# Reading an antibody interface on a DUF7734 protein

An arginine, set in a loop between two phenylalanines, stands out on this face of our target, a DUF7734 domain-containing protein from Synechococcus elongatus. The binder is an antibody Fv. Every structure and binding change here is a model's prediction, not an observation.

Target: MTLPIHQLEQYSLRHRDWVLRVLAEDQGKAVELLVFRGFSSSLTQPTDFDPDVPVLPASATIQSVQRFRSPYNAEQPLAPPQTWADFAAALEAE

Starting antibody: VH: EVQLVESGGGLVQPGGSLRLSCAASGFTISDYDMHWVRKAPGKGLEWVARIELDNGKTRYADSVKGRFTISADTSKNTAYLQMNSLRAEDTAVYYCSRTGAGRSDLLEYWGQGTLVTVSS VL: DIQMTQSPSSLSASVGDRVTITCRASQDITIFLAWYQEKPGKAPKLLIYSAHNLISGVPSRFSGSRSGTDFTLTISSLQPEDFATYYCQQFNDDPWTFGQGTKVEIK

The two are predicted to dock like this:
């Protein structure tokens, strides 16, 4: 089973004009990421990059995903935020 | 293991044409985006072009649109830059570059470059 | 097109110095900025992606940060191998653009 964040990274490669804003929780801590052209990056905190280690571990829970057109503008989403369940269902339809 | 070798540079007169090649080894170019970036003498880096080999789309810097064409021949694992209507300001070392993991726009791998000189 | 303005254009420093290089985007690019190191006769090397994430194998003395459209590359204790030219590059929108570069020289 592919990690949810890895699925989002692959989706961003199929939709290169989109930026995905991901809200997640990891061990009680809120995490906000942008996923763009196959890469996930935290908006607020620097991390050491290791391409073999996912930016969100399997223990993290994705709370919502929201699509934006590149270039990213937080005030101009393409759609409302979706729960992970709804977004994952849309991924399987593609 | 990943190697990119540019060739085809040289001296050409203004208005002339030149075709650069970027021979790739250690990976299959059709799995990645390929780019050209140039560095003019005494100046900084300038992104020139991209080809997205999964879908065939190309992108160009405004300074070269209509004059340069990026292409690839996957059977030869080689990318190309056809340069037409060359101008003195096109004088530069031309690098080809490949994106990193996940086909991101990170220019992680670079060749050593080939010099193009446009001079009368 | 998004313009990337680096400052300073050059600086002189000694081994052990803290070095700070600034890059400003002409419009909001969020975190979609990379830093490269270029040494004479060699191709550029990617150091940092998405404003603040070090590429694997890059020494921890390098760090990146963002405040709005202002981005900073910091070398906490300059080493002899760090004398090079550094470029920022935005990848938020086509065409991708580089800053004009900052040359770090021996004092």
């Amino acid at each position: 089973m592919t990690l949810p964040i890895h699925q989002l990274e692959q989706y961003s490669l199929r939709h290169r004009d989109w930026v995905l804003r991901v809200l997640a929780e990891d061990q009680g801590k809120a995490v906000e990421l942008l996923v763009f052209r196959g890469f996930s990056s935290s908006l607020t905190q620097p991390t050491d990059f290791d391409p073999d280690v996912p930016v969100l571990p399997a223990s993290a829970t994705i709370q919502s995903v929201q699509r934006f057109r590149s270039p990213y503008n937080a005030e101009q989403p393409l759609a409302p935020p979706q729960t992970w369940a709804d977004f994952a269902a849309a991924l399987e339809a593609e | 293991e990943v190697q990119l070798v540019e060739s085809g540079g040289g001296l050409v007169q203004p208005g002339g044409s030149l075709r650069l090649s970027c021979a790739a080894s250690g990976f299959t170019i059709s799995d990645y985006d390929m780019h050209w970036v140039r560095k003019a003498p005494g100046k900084g880096l300038e992104w020139v072009a991209r080809i997205e080999l999964d879908n065939g789309k190309t992108r160009y810097a405004d300074s070269v649109k209509g004059r340069f064409t990026i292409s690839a021949d996957t059977s030869k694992n080689t990318a190309y830059l056809q340069m037409n209507s060359l101008r003195a300001e096109d004088t530069a070392v031309y690098y080809c570059s490949r994106t990193g993991a996940g086909r991101s726009d990170l220019l992680e791998y670079w060749g050593q470059g080939t010099l193009v000189t446009v001079s009368s | 097109d998004i313009q990337m303005t680096q400052s300073p254009s050059s600086l002189s420093a000694s081994v052990g110095d803290r070095v700070t290089i600034t890059c400003r985007a002409s419009q909001d690019i969020t975190i979609f900025l990379a830093w490269y190191q270029e040494k004479p006769g060699k191709a550029p090397k990617l150091l940092i992606y998405s404003a603040h994430n070090l590429i694997s194998g890059v020494p921890s003395r390098f760090s990146g940060s963002r405040s709005g459209t202002d981005f900073t590359l910091t070398i906490s204790s300059l080493q002899p191998e760090d004398f090079a030219t550094y470029y920022c590059q935005q990848f938020n929108d086509d065409p991708w653009t580089f800053g004009q570069g900052t040359k770090v020289e021996i004092k």

Numbering is sequential along each chain. Antibody residues are marked heavy or light, and the rest are the target's. Each variant is compared with the baseline, the best design so far.

## The light loops and the arginines

What do heavy Asp105Gln, light Thr30Val and light Asn92Phe do to binding?

Prediction: binding improves, and this becomes the baseline. In CDR-H3, heavy Gln105 gives up a salt bridge to Arg37 but packs against it and Phe36. Light Val30 adds Leu34 to its Tyr72 contact. Light Phe92 loses a backbone hydrogen bond to Ser70, keeps Pro71 and gains Tyr72. The extra nonpolar packing plausibly outweighs the lost bonds.

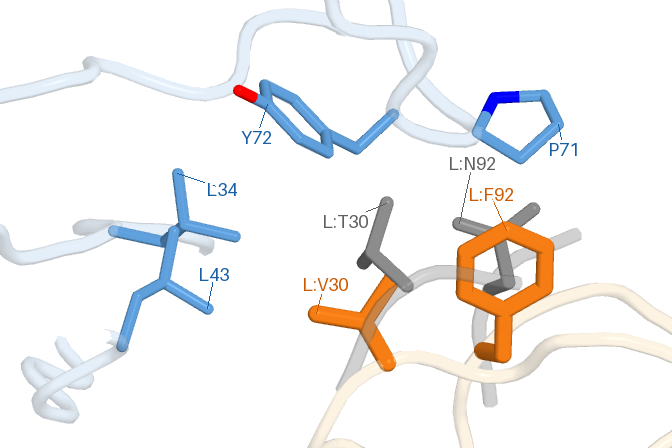
Light Asn92Phe and Thr30Val, old side chains gray and new ones orange, with the target's Leu34, Pro71 and Tyr72 in blue. These views use one predicted model apiece and draw its polar contacts as dashes; the discussion ignores those that don't recur across predictions.

How is binding affected by heavy Asp33Phe, heavy Arg103Lys and light Ile31Tyr?

Prediction: it weakens sharply, and the complex cannot be placed reliably. Heavy Asp33 paired with Arg16, light Ile31 lay against Ser41 and Leu43, and heavy Arg103 only brushed the target. Lost charge or added bulk could be responsible.

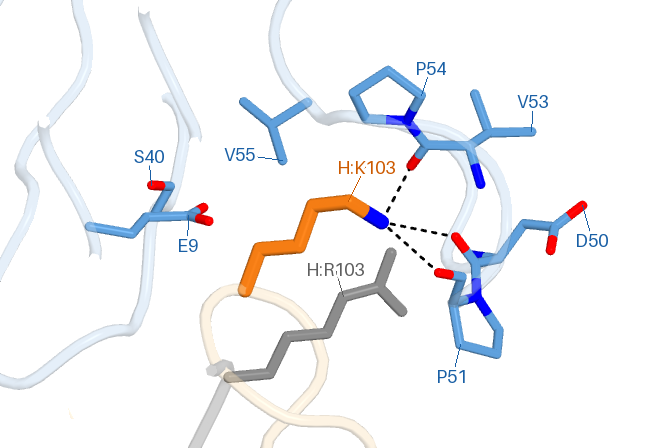
Heavy Arg103Lys with Glu9, Asp50 and Pro51.

Do light Ser50Gly and Phe92Trp make the antibody less effective?

Prediction: yes, much less, with no trustworthy pose. Glycine lacks the hydroxyl that bonded to Ser41, and tryptophan may be too large against Pro71 and Tyr72.

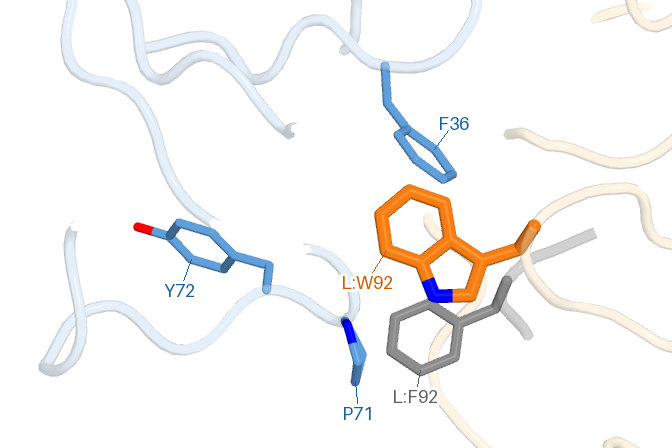
Light Phe92Trp with Phe36, Pro71 and Tyr72.

Are heavy Asp54Gly and light His52Asp beneficial, detrimental or neutral?

Prediction: strongly detrimental, leaving the binding mode uncertain. One replacement removes a salt bridge to Arg16, and the other puts a charge where histidine packed against Gln45. We cannot separate their effects.

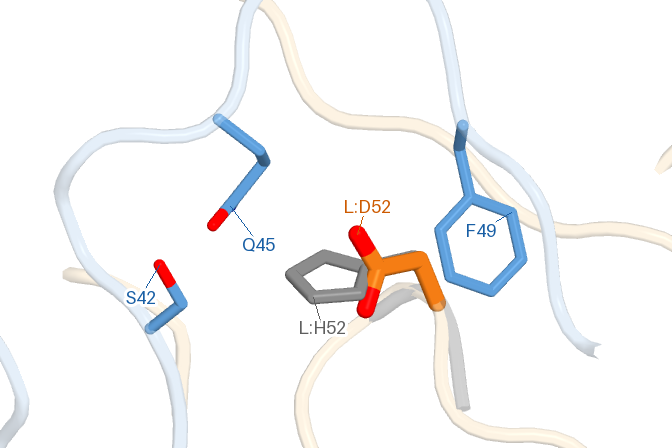
Light His52Asp, overlaid on the baseline pose, with Ser42, Gln45 and Phe49.

Do heavy Leu107Lys and light Trp96Tyr help the antibody stick?

Prediction: yes, binding improves, and both are kept. Neither old residue made steady contact, nor does the lysine, but light Tyr96 in CDR-L3 hydrogen-bonds to Arg37, plausibly using its new hydroxyl. Elsewhere, heavy Ala101 meets Leu13 and light His52 bonds to the Ser42 backbone, while heavy Gln105 leaves Arg37.

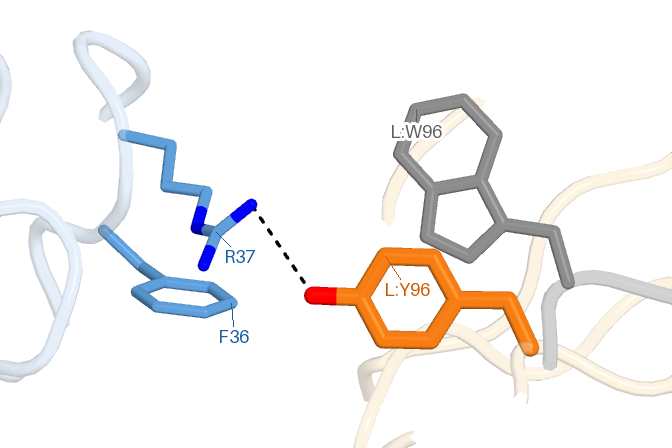
Light Trp96Tyr with Phe36 and Arg37.

## The hydrophobic strands and their edges

Would light Phe32Tyr with Leu54Ile bind more weakly or more strongly?

Prediction: more weakly. In CDR-L1, light Phe32 covered Val19, Leu34 and Phe36. Tyrosine loses Val19, perhaps because a hydroxyl suits this greasy patch poorly. Light Ile54 trades a glancing touch on Phe49 for a backbone bond to Thr47, but the Leu13 and Ser42 contacts just gained disappear.

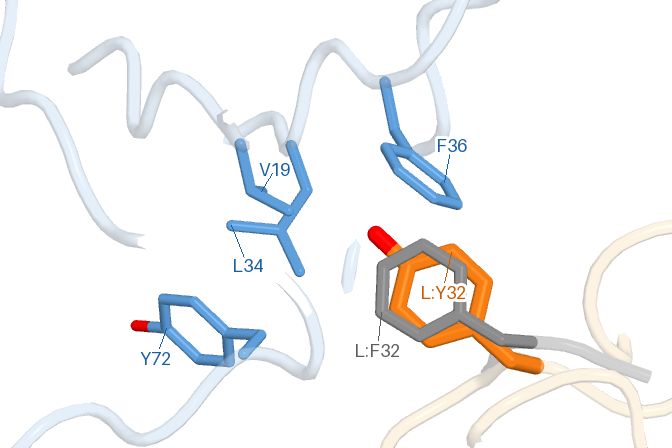
Light Phe32Tyr with Val19, Leu34, Phe36 and Tyr72.

What is the effect of heavy Leu106Val and light Ser50Gln?

Prediction: binding suffers badly. Heavy Val106 still touches Phe39 and Phe49, while light Gln50 keeps the Ser41 bond and adds packing there and on Phe39. These contacts hardly explain the drop, although the Leu13 contact and light Tyr96's bond to Arg37 both vanish.

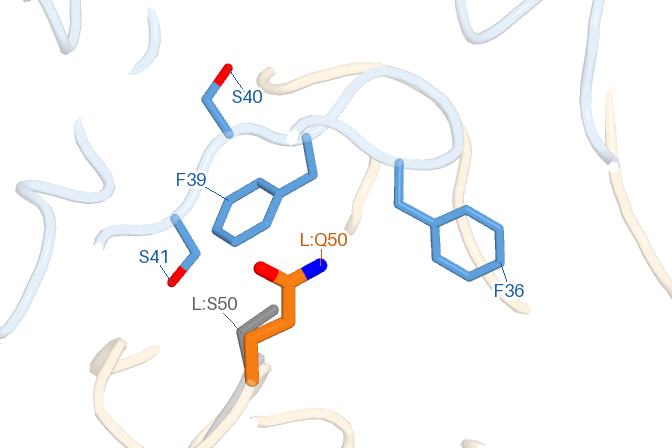
Light Ser50Gln with Phe36, Phe39 and Ser41.

How does binding respond to heavy Glu52Lys and Arg103Leu?

Prediction: it falls steeply, and no dependable pose emerges. Heavy Glu52 in CDR-H2 packed against Arg16 and paired with Arg37, so a lysine there probably meets repulsion. Heavy Arg103, which rested on Phe39, changes too.

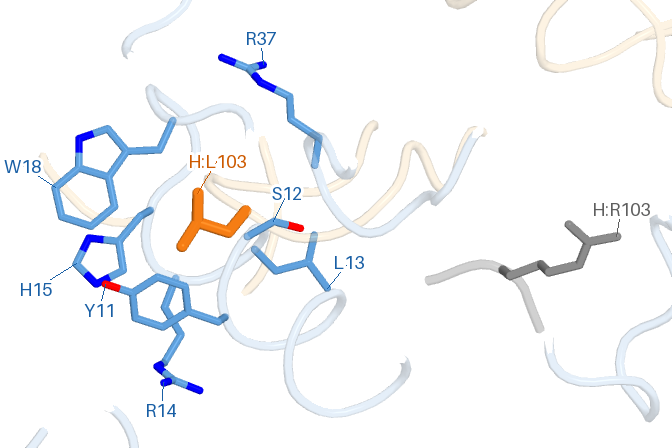
Heavy Arg103Leu, overlaid on the baseline pose, with Leu13, Arg14 and Arg37.

Do light Leu54Met and Ile55Leu make the antibody less effective?

Prediction: no, about equally effective, so the baseline stays. Light position 54 grazes Phe49 before and after, and 55 now does too. Light Tyr96 loses its Arg37 bond, suggesting that this bond alone is not decisive.

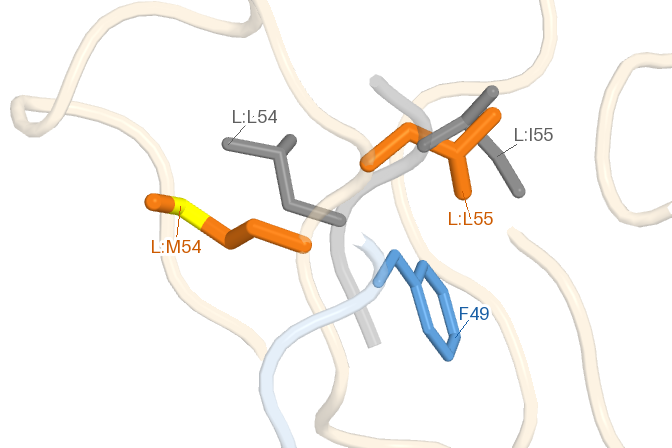
Light Leu54Met and Ile55Leu with Phe49.

How would you label heavy Asp54Ser with Gly100Tyr?

Prediction: detrimental. Serine reduces a salt bridge with Arg16 to a faint touch. Heavy Tyr100, replacing a glycine with no steady contact, only skims Arg37 and seems to offer little in return.

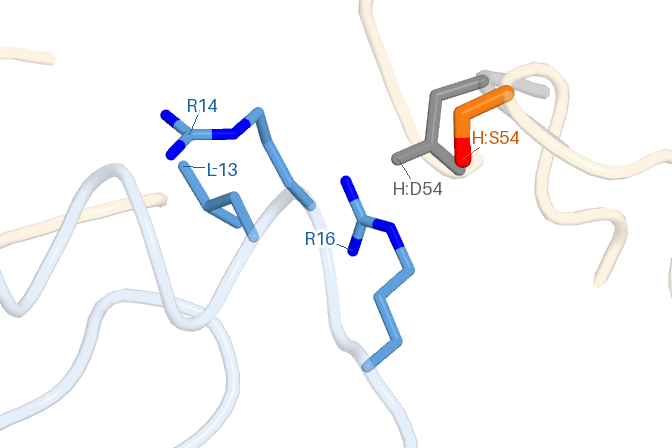
Heavy Asp54Ser with Leu13, Arg14 and Arg16.

Do heavy Gly100Ser and light Val30Leu tighten binding?

Prediction: no, they make it far worse. Heavy Ser100 scarcely reaches Phe39. Light Val30 packed against Tyr72, whereas leucine merely grazes it, Leu34 and Leu43. Light His52 also lets go of Ser42 and Gln45, and heavy Ala101 of Leu13, suggesting a disturbed fit.

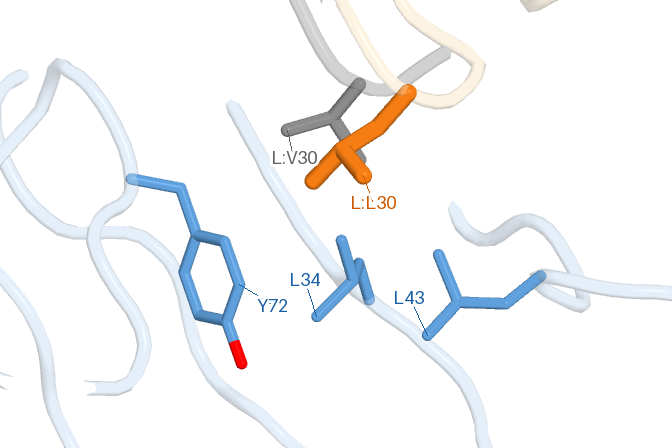
Light Val30Leu with Leu34, Leu43 and Tyr72.

Would heavy Leu106Tyr, light Ile31Arg and light Tyr49Pro weaken or strengthen binding?

Prediction: weaken it greatly, with no credible placement. Heavy Leu106 and the framework's light Tyr49 both packed against Phe39, and light Ile31 against Leu43. Extra bulk, a backbone-restricting proline or a new charge could each spoil that packing.

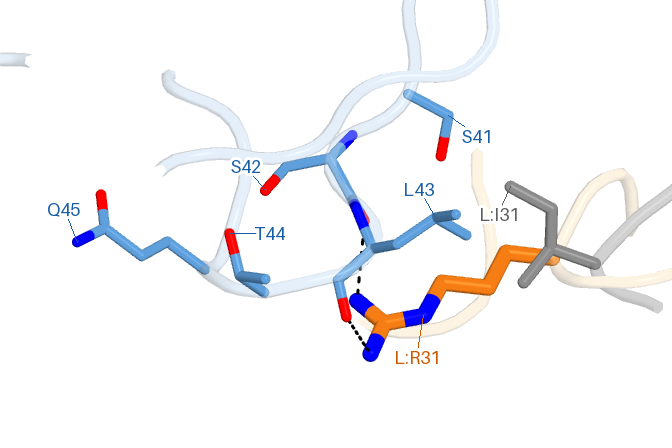
Light Ile31Arg with Ser41, Leu43 and Gln45.

## The arginine loops and CDR-H3

What do heavy Asp54Arg and light Tyr96Trp do?

Prediction: binding suffers severely, and the pose is unresolved. A positive charge replaces Arg16's acidic partner, inviting repulsion, while tryptophan removes the hydroxyl available to Arg37.

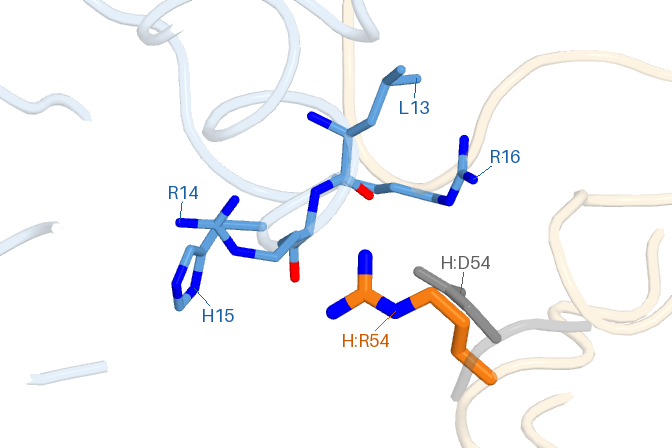
Heavy Asp54Arg, overlaid on the baseline pose, with Leu13, His15 and Arg16.

How is binding affected by heavy Asp33Ser, light Val30Glu and light Tyr96Glu?

Prediction: it drops sharply, without a reliable pose. Heavy Asp33 in CDR-H1 bridged both Arg16 and Arg37, which serine cannot do by charge. Glutamates replace residues that met Tyr72 and Arg37, so simply adding acid near an arginine is apparently not enough.

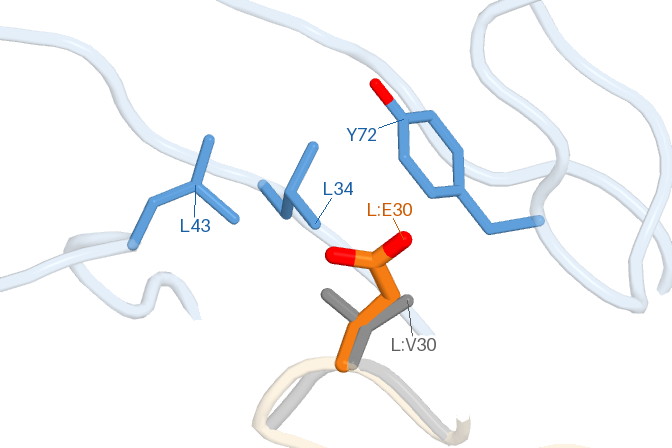
Light Val30Glu, overlaid on the baseline pose, with Leu34, Leu43 and Tyr72.

Do heavy Thr99Ile and Gly100Tyr make the antibody less effective?

Prediction: no, more effective, giving a new baseline. Neither position makes steady contact before or after, so they may act by reshaping CDR-H3. Heavy Arg103 now packs against His6, light Asn53 against Thr47 and light Leu54 against Phe49, while the Leu13 contact goes. Heavy Gly100Tyr lost ground with a different partner, so context seems to matter.

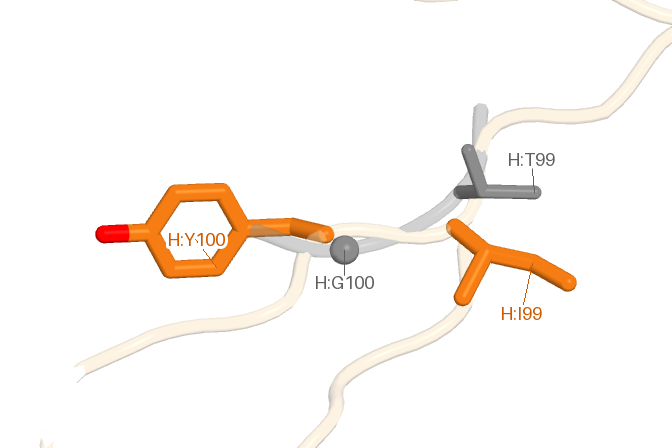
Heavy Gly100Tyr and Thr99Ile, with no target residue close enough to draw.

Are heavy Asp54Ser and Ser104His beneficial, detrimental or neutral?

Prediction: beneficial, and both are kept. In this baseline heavy Asp54 only brushes Leu13 and Arg16, which may explain why serine is now affordable. Heavy position 104 exchanges packing and a backbone bond at Pro51 for packing against Pro54. CDR-L2 rearranges too: light His52 reaches Thr44, and light Asn53 and Ile55 take over Phe49.

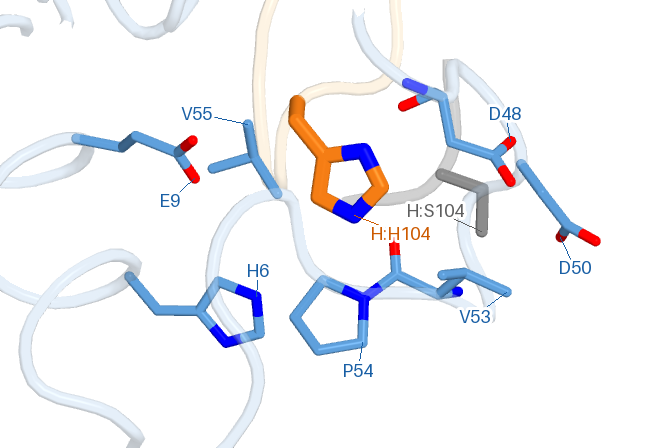
Heavy Ser104His, with the old binder overlaid on the new pose, beside Asp50, Val53 and Pro54.

## The whole interface

This variant is the best overall, predicted to bind far better than the start. It carries heavy Asp54Ser, Thr99Ile, Gly100Tyr, Ser104His, Asp105Gln and Leu107Lys, plus light Thr30Val, Asn92Phe and Trp96Tyr.

Final antibody: VH: EVQLVESGGGLVQPGGSLRLSCAASGFTISDYDMHWVRKAPGKGLEWVARIELSNGKTRYADSVKGRFTISADTSKNTAYLQMNSLRAEDTAVYYCSRIYAGRHQLKEYWGQGTLVTVSS VL: DIQMTQSPSSLSASVGDRVTITCRASQDIVIFLAWYQEKPGKAPKLLIYSAHNLISGVPSRFSGSRSGTDFTLTISSLQPEDFATYYCQQFFDDPYTFGQGTKVEIK

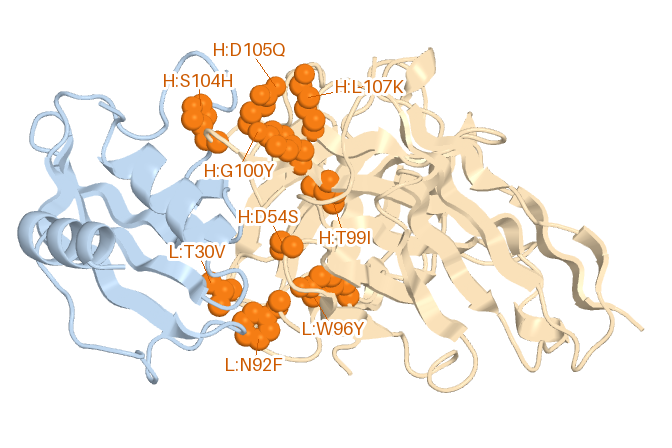
The final complex, target pale blue and antibody pale orange, with changed side chains as orange spheres.

So what does this target want? Every replacement came in company, so single positions remain inferences. The predictions favor closely fitted nonpolar side chains over Val19, Leu34, Phe36, Leu43, Pro71 and Tyr72: valine at light 30, isoleucine at light 31, and phenylalanine at light 32, 91 and 92. They favor heavy Leu106 and light Tyr49 against Phe39, with light Ser50, His52 and Asn53 supplying hydrogen bonds from Ser41 to Thr47.

For Arg16 and Arg37, they favor acids at heavy 33 and 52 and tyrosine at light 96, while the acids at heavy 54 and 105 can go in the right company. They argue against new positive charges facing those arginines, charge or extra bulk at light 30 and 31, and either shrinking or enlarging light Ser50.